Side-chain changes in a minibinder against a WIYLD domain-containing protein

The target is a WIYLD domain-containing protein from the Andropogoneae grasses, and the sequence used may be just one domain of it.

Target sequence: MPARRPRKGNRRIDAAIDHFGAMGYAARDIRAVVADLLKVYGGPGPDVWRVLEEGSYELVQNRIFEIEEEEKQKQDQQLLLEYHQQQDGQQVEDEPPQVG

Starting binder, 82 residues: SVRRAFSEAKAAYDEVLAFIAENGGENHPELMKYARSANVLIPDAERYLSESDDDSENAMRQLESIRSQFQNHLARVKKIVQ

Structure prediction before any mutation:
């Protein structure tokens, strides 16, 4: 609805990148988030893009926050694993990340 | 109403700015993206207000989504500062 008119996939991804770029997000990160959401919602198409664009990209913003929380939890689990390895004489192999 | 939904979204953004200002916002670069969110969300909200009839259900839904985004921004800013 704003100046970022949705059309074909390439132009719609550019509009999303511009929207979040004005907030300071890197284009690569926005491409990754949008690709993830398109996959979750059944692939690229005008109906899925409309869902992503609804509410000035609310769903995309929420997904960005979810990914940031997942990365923080993964980092915390990795640090805890490294701490236990140091205490035990440290022969334990890595542990897989906890999956949500 | 669209006018009320806009006022609520604007108030939610004002809470984000007030919290950032009270907690040393210019000295926390990671908070600046939340202050910059207005660069896109407020113009979008103003557009819905100006282009829609006051009883437009679609415009109200869009503005409620914008308000929700500002509420989520406030929650994250509070988490970062704590």
């Amino acid at each position: 609805m704003p100046a970022r008119r949705p059309r074909k996939g390439n132009r719609r991804i550019d509009a999303a990148i511009d929207h979040f770029g004005a907030m300071g997000y890197a284009a690569r990160d926005i491409r990754a988030v949008v690709a993830d959401l398109l996959k979750v919602y059944g692939g690229p198409g005008p109906d899925v893009w409309r869902v992503l664009e609804e509410g000035s990209y609310e769903l995309v913003q929420n997904r960005i926050f979810e990914i940031e929380e997942e990365e923080k939890q993964k980092q915390d689990q990795q640090l805890l694993l490294e701490y236990h390895q140091q205490q035990d004489g440290q022969q334990v192999e890595d542990e897989p990340p906890q999956v949500g | 109403s669209v006018r009320r939904a806009f006022s609520e979204a604007k108030a939610a953004y004002d809470e984000v700015l007030a919290f950032i200002a009270e907690n040393g916002g210019e000295n926390h670069p990671e908070l600046m993206k939340y202050a910059r969110s207005a660069n896109v969300l407020i113009p979008d909200a103003e557009r819905y207000l100006s282009e829609s009839d006051d009883d437009s259900e679609n415009a109200m839904r869009q503005l409620e989504s914008i308000r929700s985004q500002f509420q989520n921004h406030l929650a994250r800013v509070k988490k970062i500062v704590q």

The target's site includes helical H19, A22 and M23, followed by loop residues G24 and Y25. It also takes in a loop from E54 to Y57 and a helical stretch bearing E58, Q61, N62, F65, E68 and E69. The binder meets it with helices 2 and 3.

All structures here are predicted, and every verdict on binding comes from assessing their interfaces computationally, without measurement. Each trial is made on the best design so far, called the reference, and compared with it.

Trial 1. N72I, in binder helix 3, is predicted to be advantageous. The asparagine only grazes target N62 and F65, whereas isoleucine packs against the F65 ring. An aromatic face probably suits a branched hydrocarbon better than a polar amide. Elsewhere, binder V40 picks up target A22, and binder Q69 loses its hydrogen bond to the backbone of target S56. N72I goes into the reference.

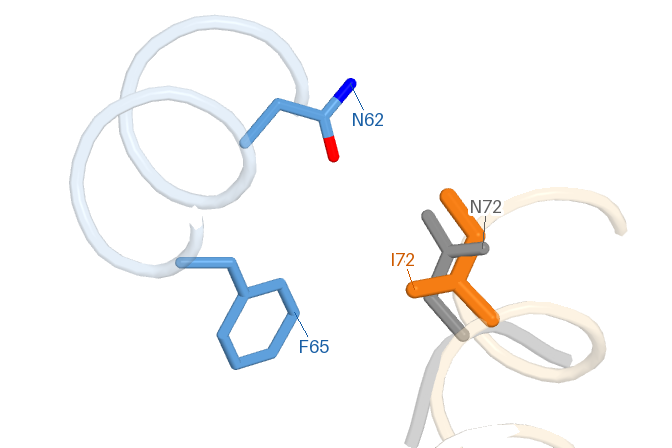
N72I beside target N62 and F65, with the old side chain gray, the new one orange and target residues blue. Throughout, dashed lines are the polar contacts of just the one model drawn; the text follows the consensus of the predictions, so the two can differ.

Trial 2. With K33W and V40W together in helix 2, the design is far less likely to bind, by the model. In the reference, K33 forms a salt bridge with target E68, and V40 sits against target H19, A22 and M23. The variant has no reliable placement on the target, so there are no new contacts to read. Crowding by tryptophan is plausible, but neither change can be singled out. Both are dropped.

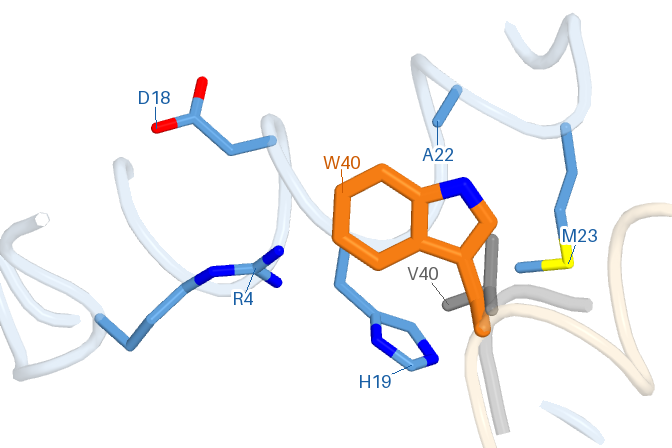
V40W with target R4, D18, H19, A22 and M23.

Trial 3. R76W, in helix 3, is predicted to be very damaging. Arginine lies against target F65 and forms salt bridges with target E68 and E69. Tryptophan touches all three and hydrogen-bonds to E68, as binder Y34 now also does. These contacts apparently cannot replace a positive charge next to two glutamates, and R76 stays.

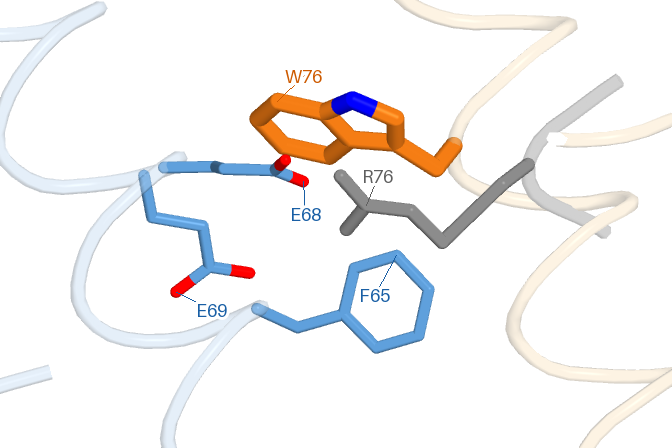
R76W with target F65, E68 and E69.

Trial 4. I42L, in helix 2, makes the design more likely to bind, by the model. Neither side chain has a lasting contact with the target. Binder I66 even loses its packing on target S56, and binder R76 its salt bridge with target E69, so the contacts do not explain the gain. Leucine generally suits helices better than isoleucine and may help the binder's own fold. The reference now carries N72I and I42L.

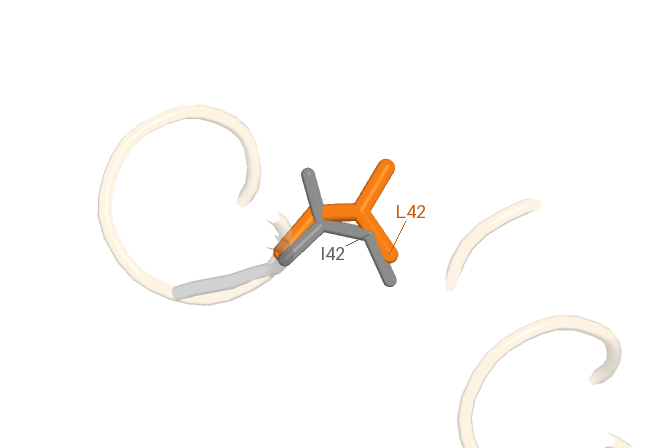
I42L, with no target residue near enough to draw.

Trial 5. The helix 2 change V40A leaves the design much less likely to bind, by the model. Valine covers target H19, A22 and M23, while alanine reaches only M23. Removing two methyl groups probably leaves this largely nonpolar patch underfilled. Since the change is made alone, it shows that the side chain at 40 matters to the prediction. Valine is retained.

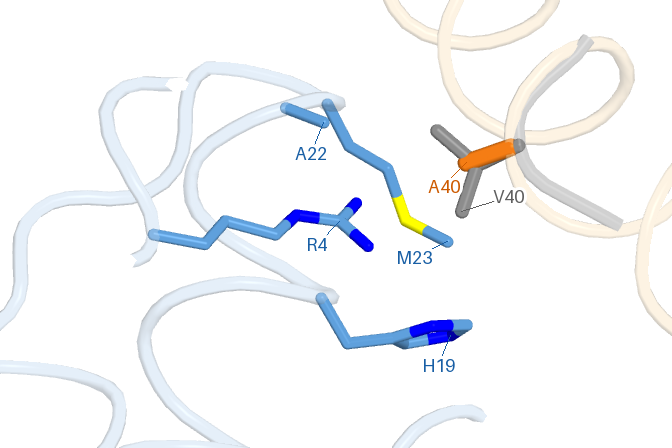
V40A with target R4, H19, A22 and M23.

Trial 6. Y48H in helix 2 and H73F in helix 3 are together predicted to be advantageous. Y48 only brushes target S56, and H48 has no persistent target contact. H73 packs on target F65, while F73 packs on both Q61 and F65. Binder L41, S65 and I66 gain packing on target M23, G55 and S56 respectively, and binder R36 loses a hydrogen bond to the M23 backbone. Broader nonpolar contact at 73 is an appealing explanation, but neither change is tested alone. Both join the reference.

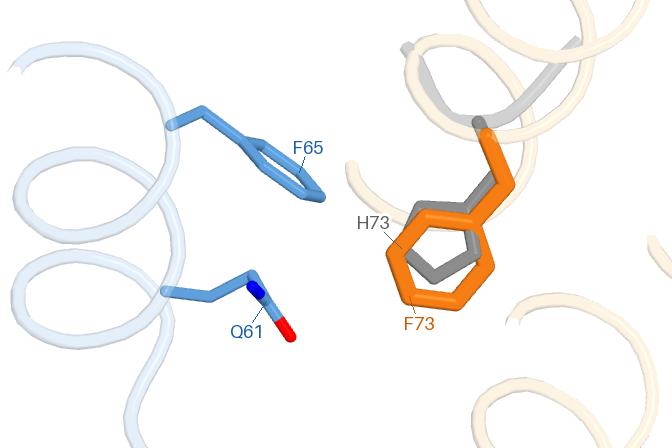
H73F with target Q61 and F65.

Trial 7. Combining K33T in helix 2 with Q62H in helix 3 is predicted to be damaging. K33 rests on target Y25, whereas the shorter threonine just grazes target M23. Q62 hydrogen-bonds to target E54 and the backbone of G55. Histidine packs on both and keeps the backbone bond, but loses the one to E54. Either loss could be responsible, and the reference is unchanged.

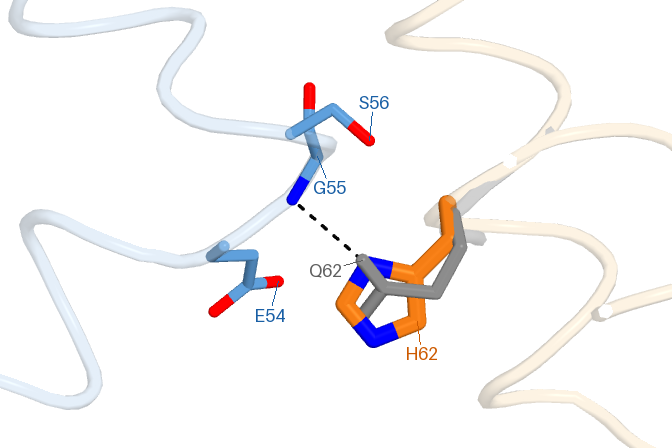
Q62H with target E54, G55 and S56.

Trial 8. By the model, L41F in helix 2 makes binding far less likely. Leucine packs against target M23, but with phenylalanine the complex has no trustworthy arrangement. Both residues are hydrophobic, so shape is the likelier problem: a broad, rigid ring may not fit where leucine does. L41 remains.

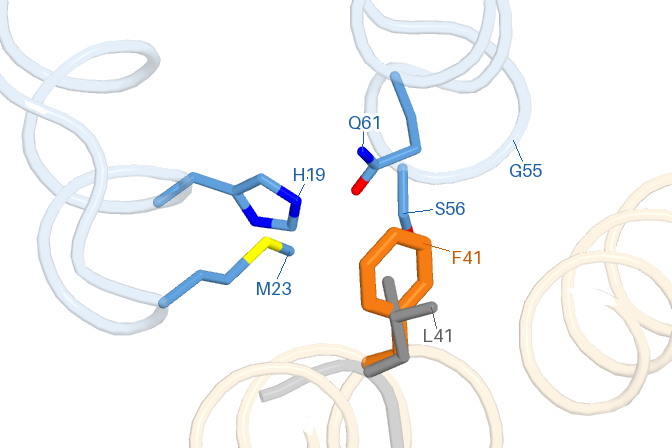
L41F with target H19, M23, G55, S56 and Q61.

Trial 9. S50R in helix 2 plus E64R in helix 3 is predicted to be tolerated, with about the same result as the reference. Neither position holds a contact with the target before or after. Although the site is acidic, extra positive charge without a partner seems to add nothing. The pair is not carried forward.

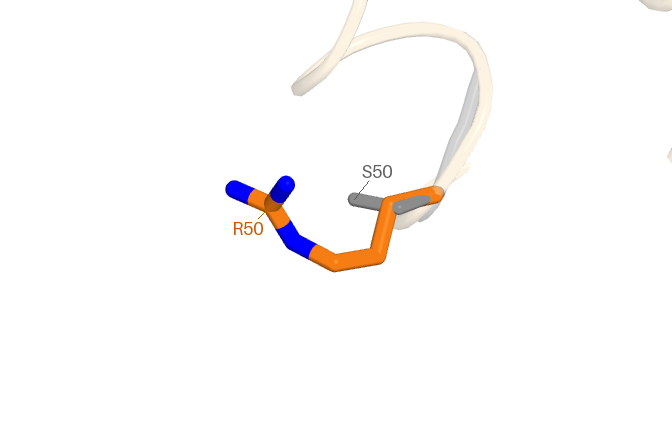
S50R, with no target residue close enough to show.

Trial 10. K33R with L41Y, both in helix 2, is predicted to be severely damaging. R33 keeps the lysine's packing on target Y25, adding a hydrogen bond to it and a salt bridge with target E68. Y41 extends beyond leucine's partner, target M23, to touch H19 and S56 and hydrogen-bond to Q61. Binder Q69 also gains packing on target Q61.

However, binder D44 and I66 stop packing on target S56, and binder Q69 loses its bond to the target G55 backbone. A ring at 41 may push the binder off this loop, which would fit the L41F result, though K33R could contribute. Neither change is kept.

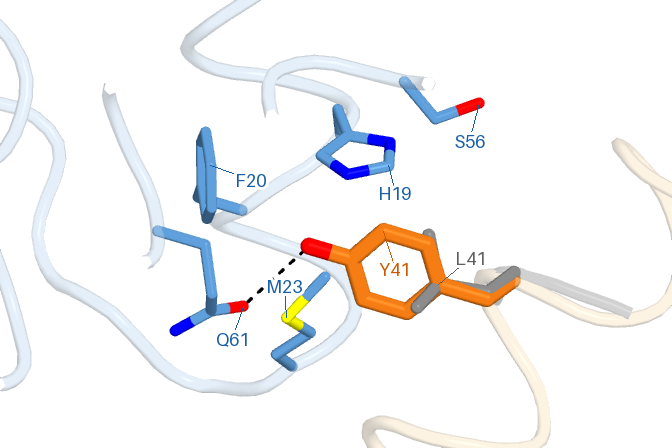
L41Y with target H19, F20, M23, S56 and Q61.

Trial 11. Y34W, in helix 2, gives a design that is less likely to bind, by the model. Both rings pack on target F65, so the larger one gains no new partner. Meanwhile, binder K33 loses its contact with target Y25, and binder R76 its salt bridge with target E69. The extra bulk may unsettle neighbouring interactions, and tyrosine stays.

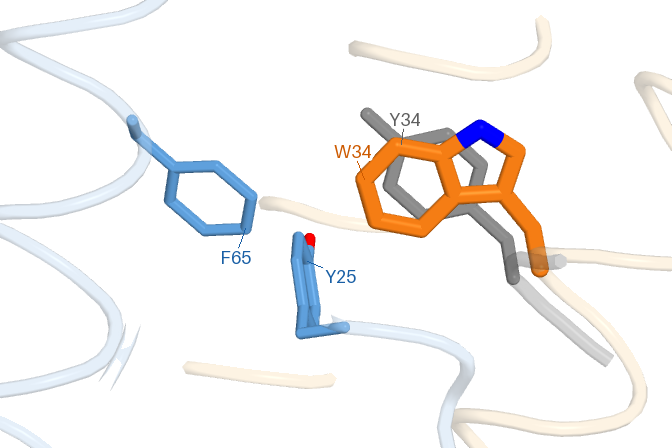
Y34W with target Y25 and F65.

Trial 12. Q69T and R76W, both in helix 3, are predicted to be highly damaging as a pair. Glutamine hydrogen-bonds to the target G55 backbone and packs on E58, while threonine hardly reaches E58 and Q61. W76 touches target F65, E68 and E69 but lacks arginine's salt bridges. Binder S65 gains packing on target E58, and binder K79 a salt bridge with target E69, without rescuing the design. R76W alone was already very damaging in trial 3, so the cost of Q69T is unknown. Both are discarded.

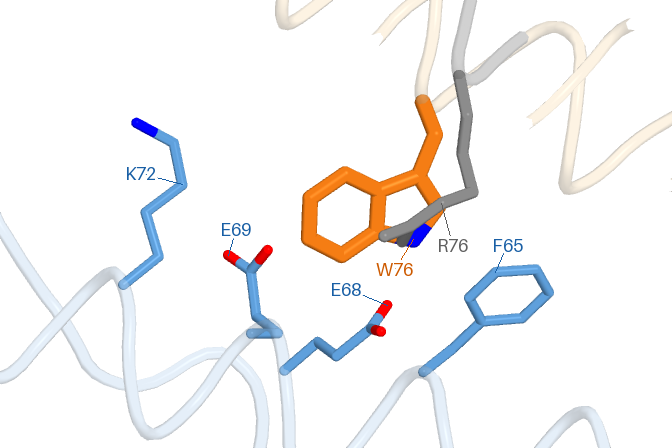
R76W with target F65, E68, E69 and K72.

Trial 13. On its own, E64R in helix 3 is predicted to be tolerated, with no clear gain or loss. Neither glutamate nor arginine makes a stable target contact. As in trial 9, reversing the charge here seems to matter little, and the reference keeps E64.

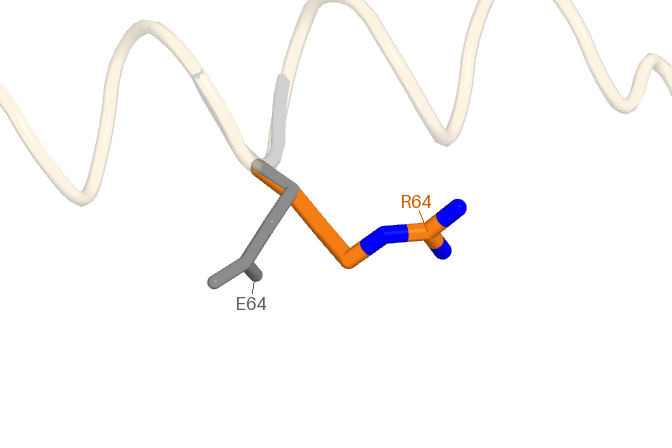
E64R, with no target residue within drawing range.

Trial 14. With R76V in helix 3, binding is much less likely, by the model. Arginine's packing on target F65 and its salt bridges with E68 and E69 all disappear, and valine makes no lasting contact in their place. A large neutral residue and a small one have now both fared badly, suggesting that this position needs charge as well as reach. R76 is retained.

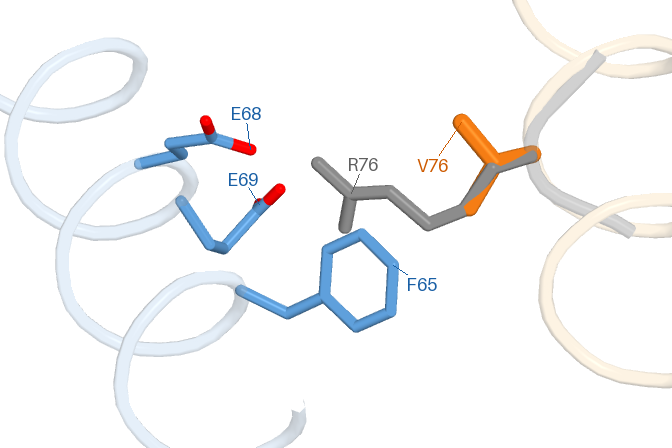
R76V with target F65, E68 and E69.

Trial 15. Q62R, in helix 3, is predicted to be strongly damaging. Arginine might look like a natural partner for target E54, yet it only skims E54 and G55, losing both of glutamine's hydrogen bonds. Binder S65 also stops packing on target G55, although binder K79 gains a salt bridge with target E69. The loop seems to require a particular length and hydrogen-bond geometry, consistent with the Q62H pair in trial 7. Glutamine stays.

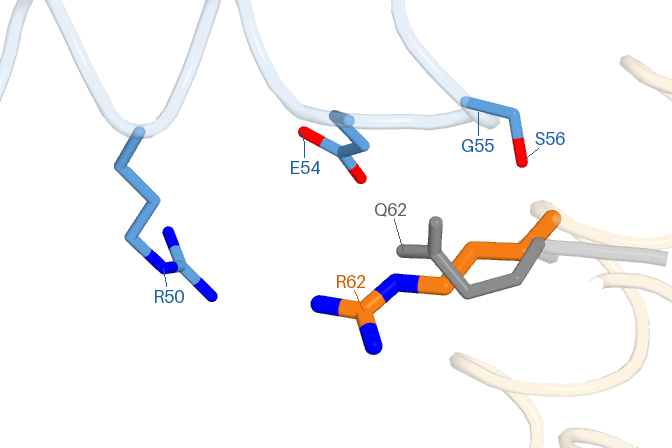
Q62R with target R50, E54, G55 and S56.

Trial 16. The conservative change D44N, in helix 2, is predicted to be damaging. Aspartate both hydrogen-bonds to target S56 and packs against it, while asparagine keeps only the hydrogen bond. A charged carboxylate is usually the stronger acceptor for a serine hydroxyl, which may explain the difference between two such similar shapes. D44N is not adopted.

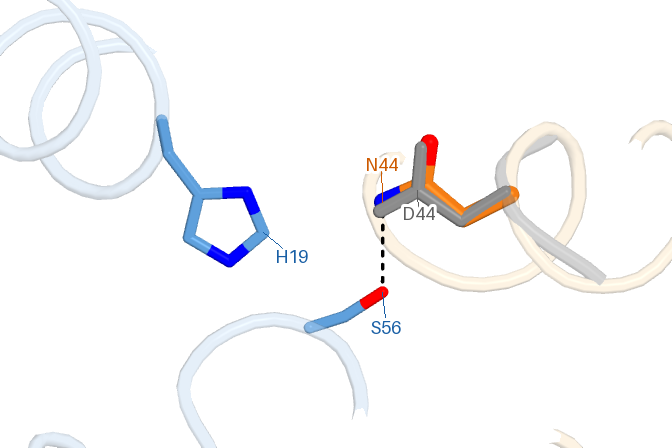
D44N with target H19 and S56.

Trial 17. F73Y, in helix 3, leaves the design about as likely to bind, by the model. Tyrosine preserves the packing on target Q61 and F65 and adds a hydrogen bond to Q61. Binder K33 also gains one to target Y25. The shared ring probably does the useful work, with the new bonds perhaps only repaying the cost of taking polar groups out of water. The reference keeps F73.

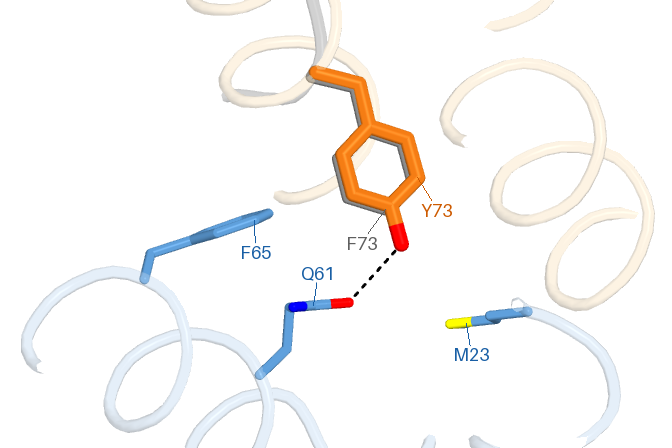
F73Y with target M23, Q61 and F65.

Trial 18. S68K, in helix 3, is predicted to be tolerated but brings no advantage. Serine and lysine alike only graze target E58, so the added charge yields no salt bridge. Binder K33 again picks up a hydrogen bond to target Y25, with no evident benefit. S68 is left in place.

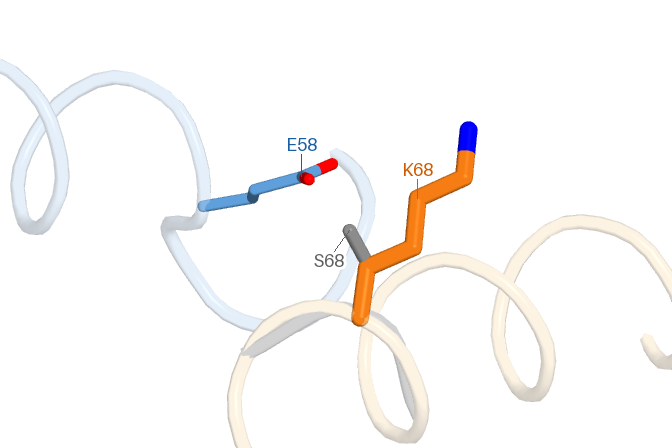
S68K with target E58.

The best design overall is the one from trial 6, carrying I42L, Y48H, N72I and H73F. By the model it is far more likely to bind than the starting design, and its interface is predicted with confidence.

Final sequence: SVRRAFSEAKAAYDEVLAFIAENGGENHPELMKYARSANVLLPDAERHLSESDDDSENAMRQLESIRSQFQIFLARVKKIVQ

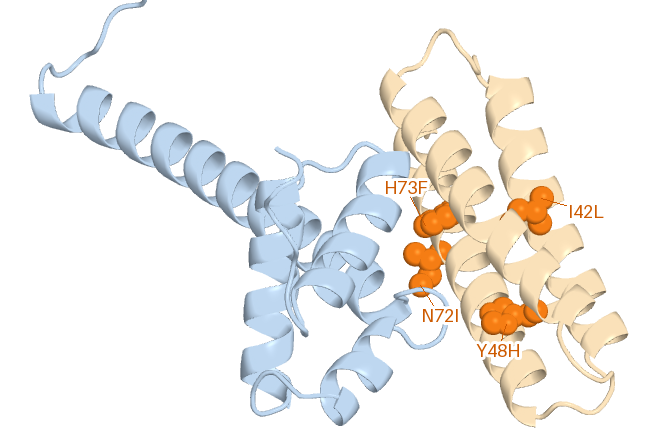
The whole final complex, with the target pale blue, the binder pale orange and side chains that differ from the start as orange spheres.

The predictions favor a binder that covers two nonpolar patches on this target. Around target F65, they favor tyrosine at binder position 34, hydrophobic isoleucine at 72, and phenylalanine or tyrosine at 73. Around target M23, they favor medium-sized aliphatic residues, valine at 40 and leucine at 41. Binder S37 and K33 also pack on target M23 and Y25 respectively, though neither is tested alone.

The polar parts of the site appear to need well-placed partners. The predictions favor arginine at 76 for target E68 and E69, glutamine at 62 for E54 and the G55 backbone, and aspartate at 44 for S56. Binder R61, S65, I66 and Q69 complete the modelled contacts along target E54 to E58, with their individual worth untested.

The changes to avoid, going by these predictions, are removing the charge at 76 or 44, shrinking 40, putting an aromatic ring at 41 or tryptophan at 34, and lengthening 62 to arginine. Added positive charge at 50, 64 or 68 finds no firm partner and brings no predicted benefit.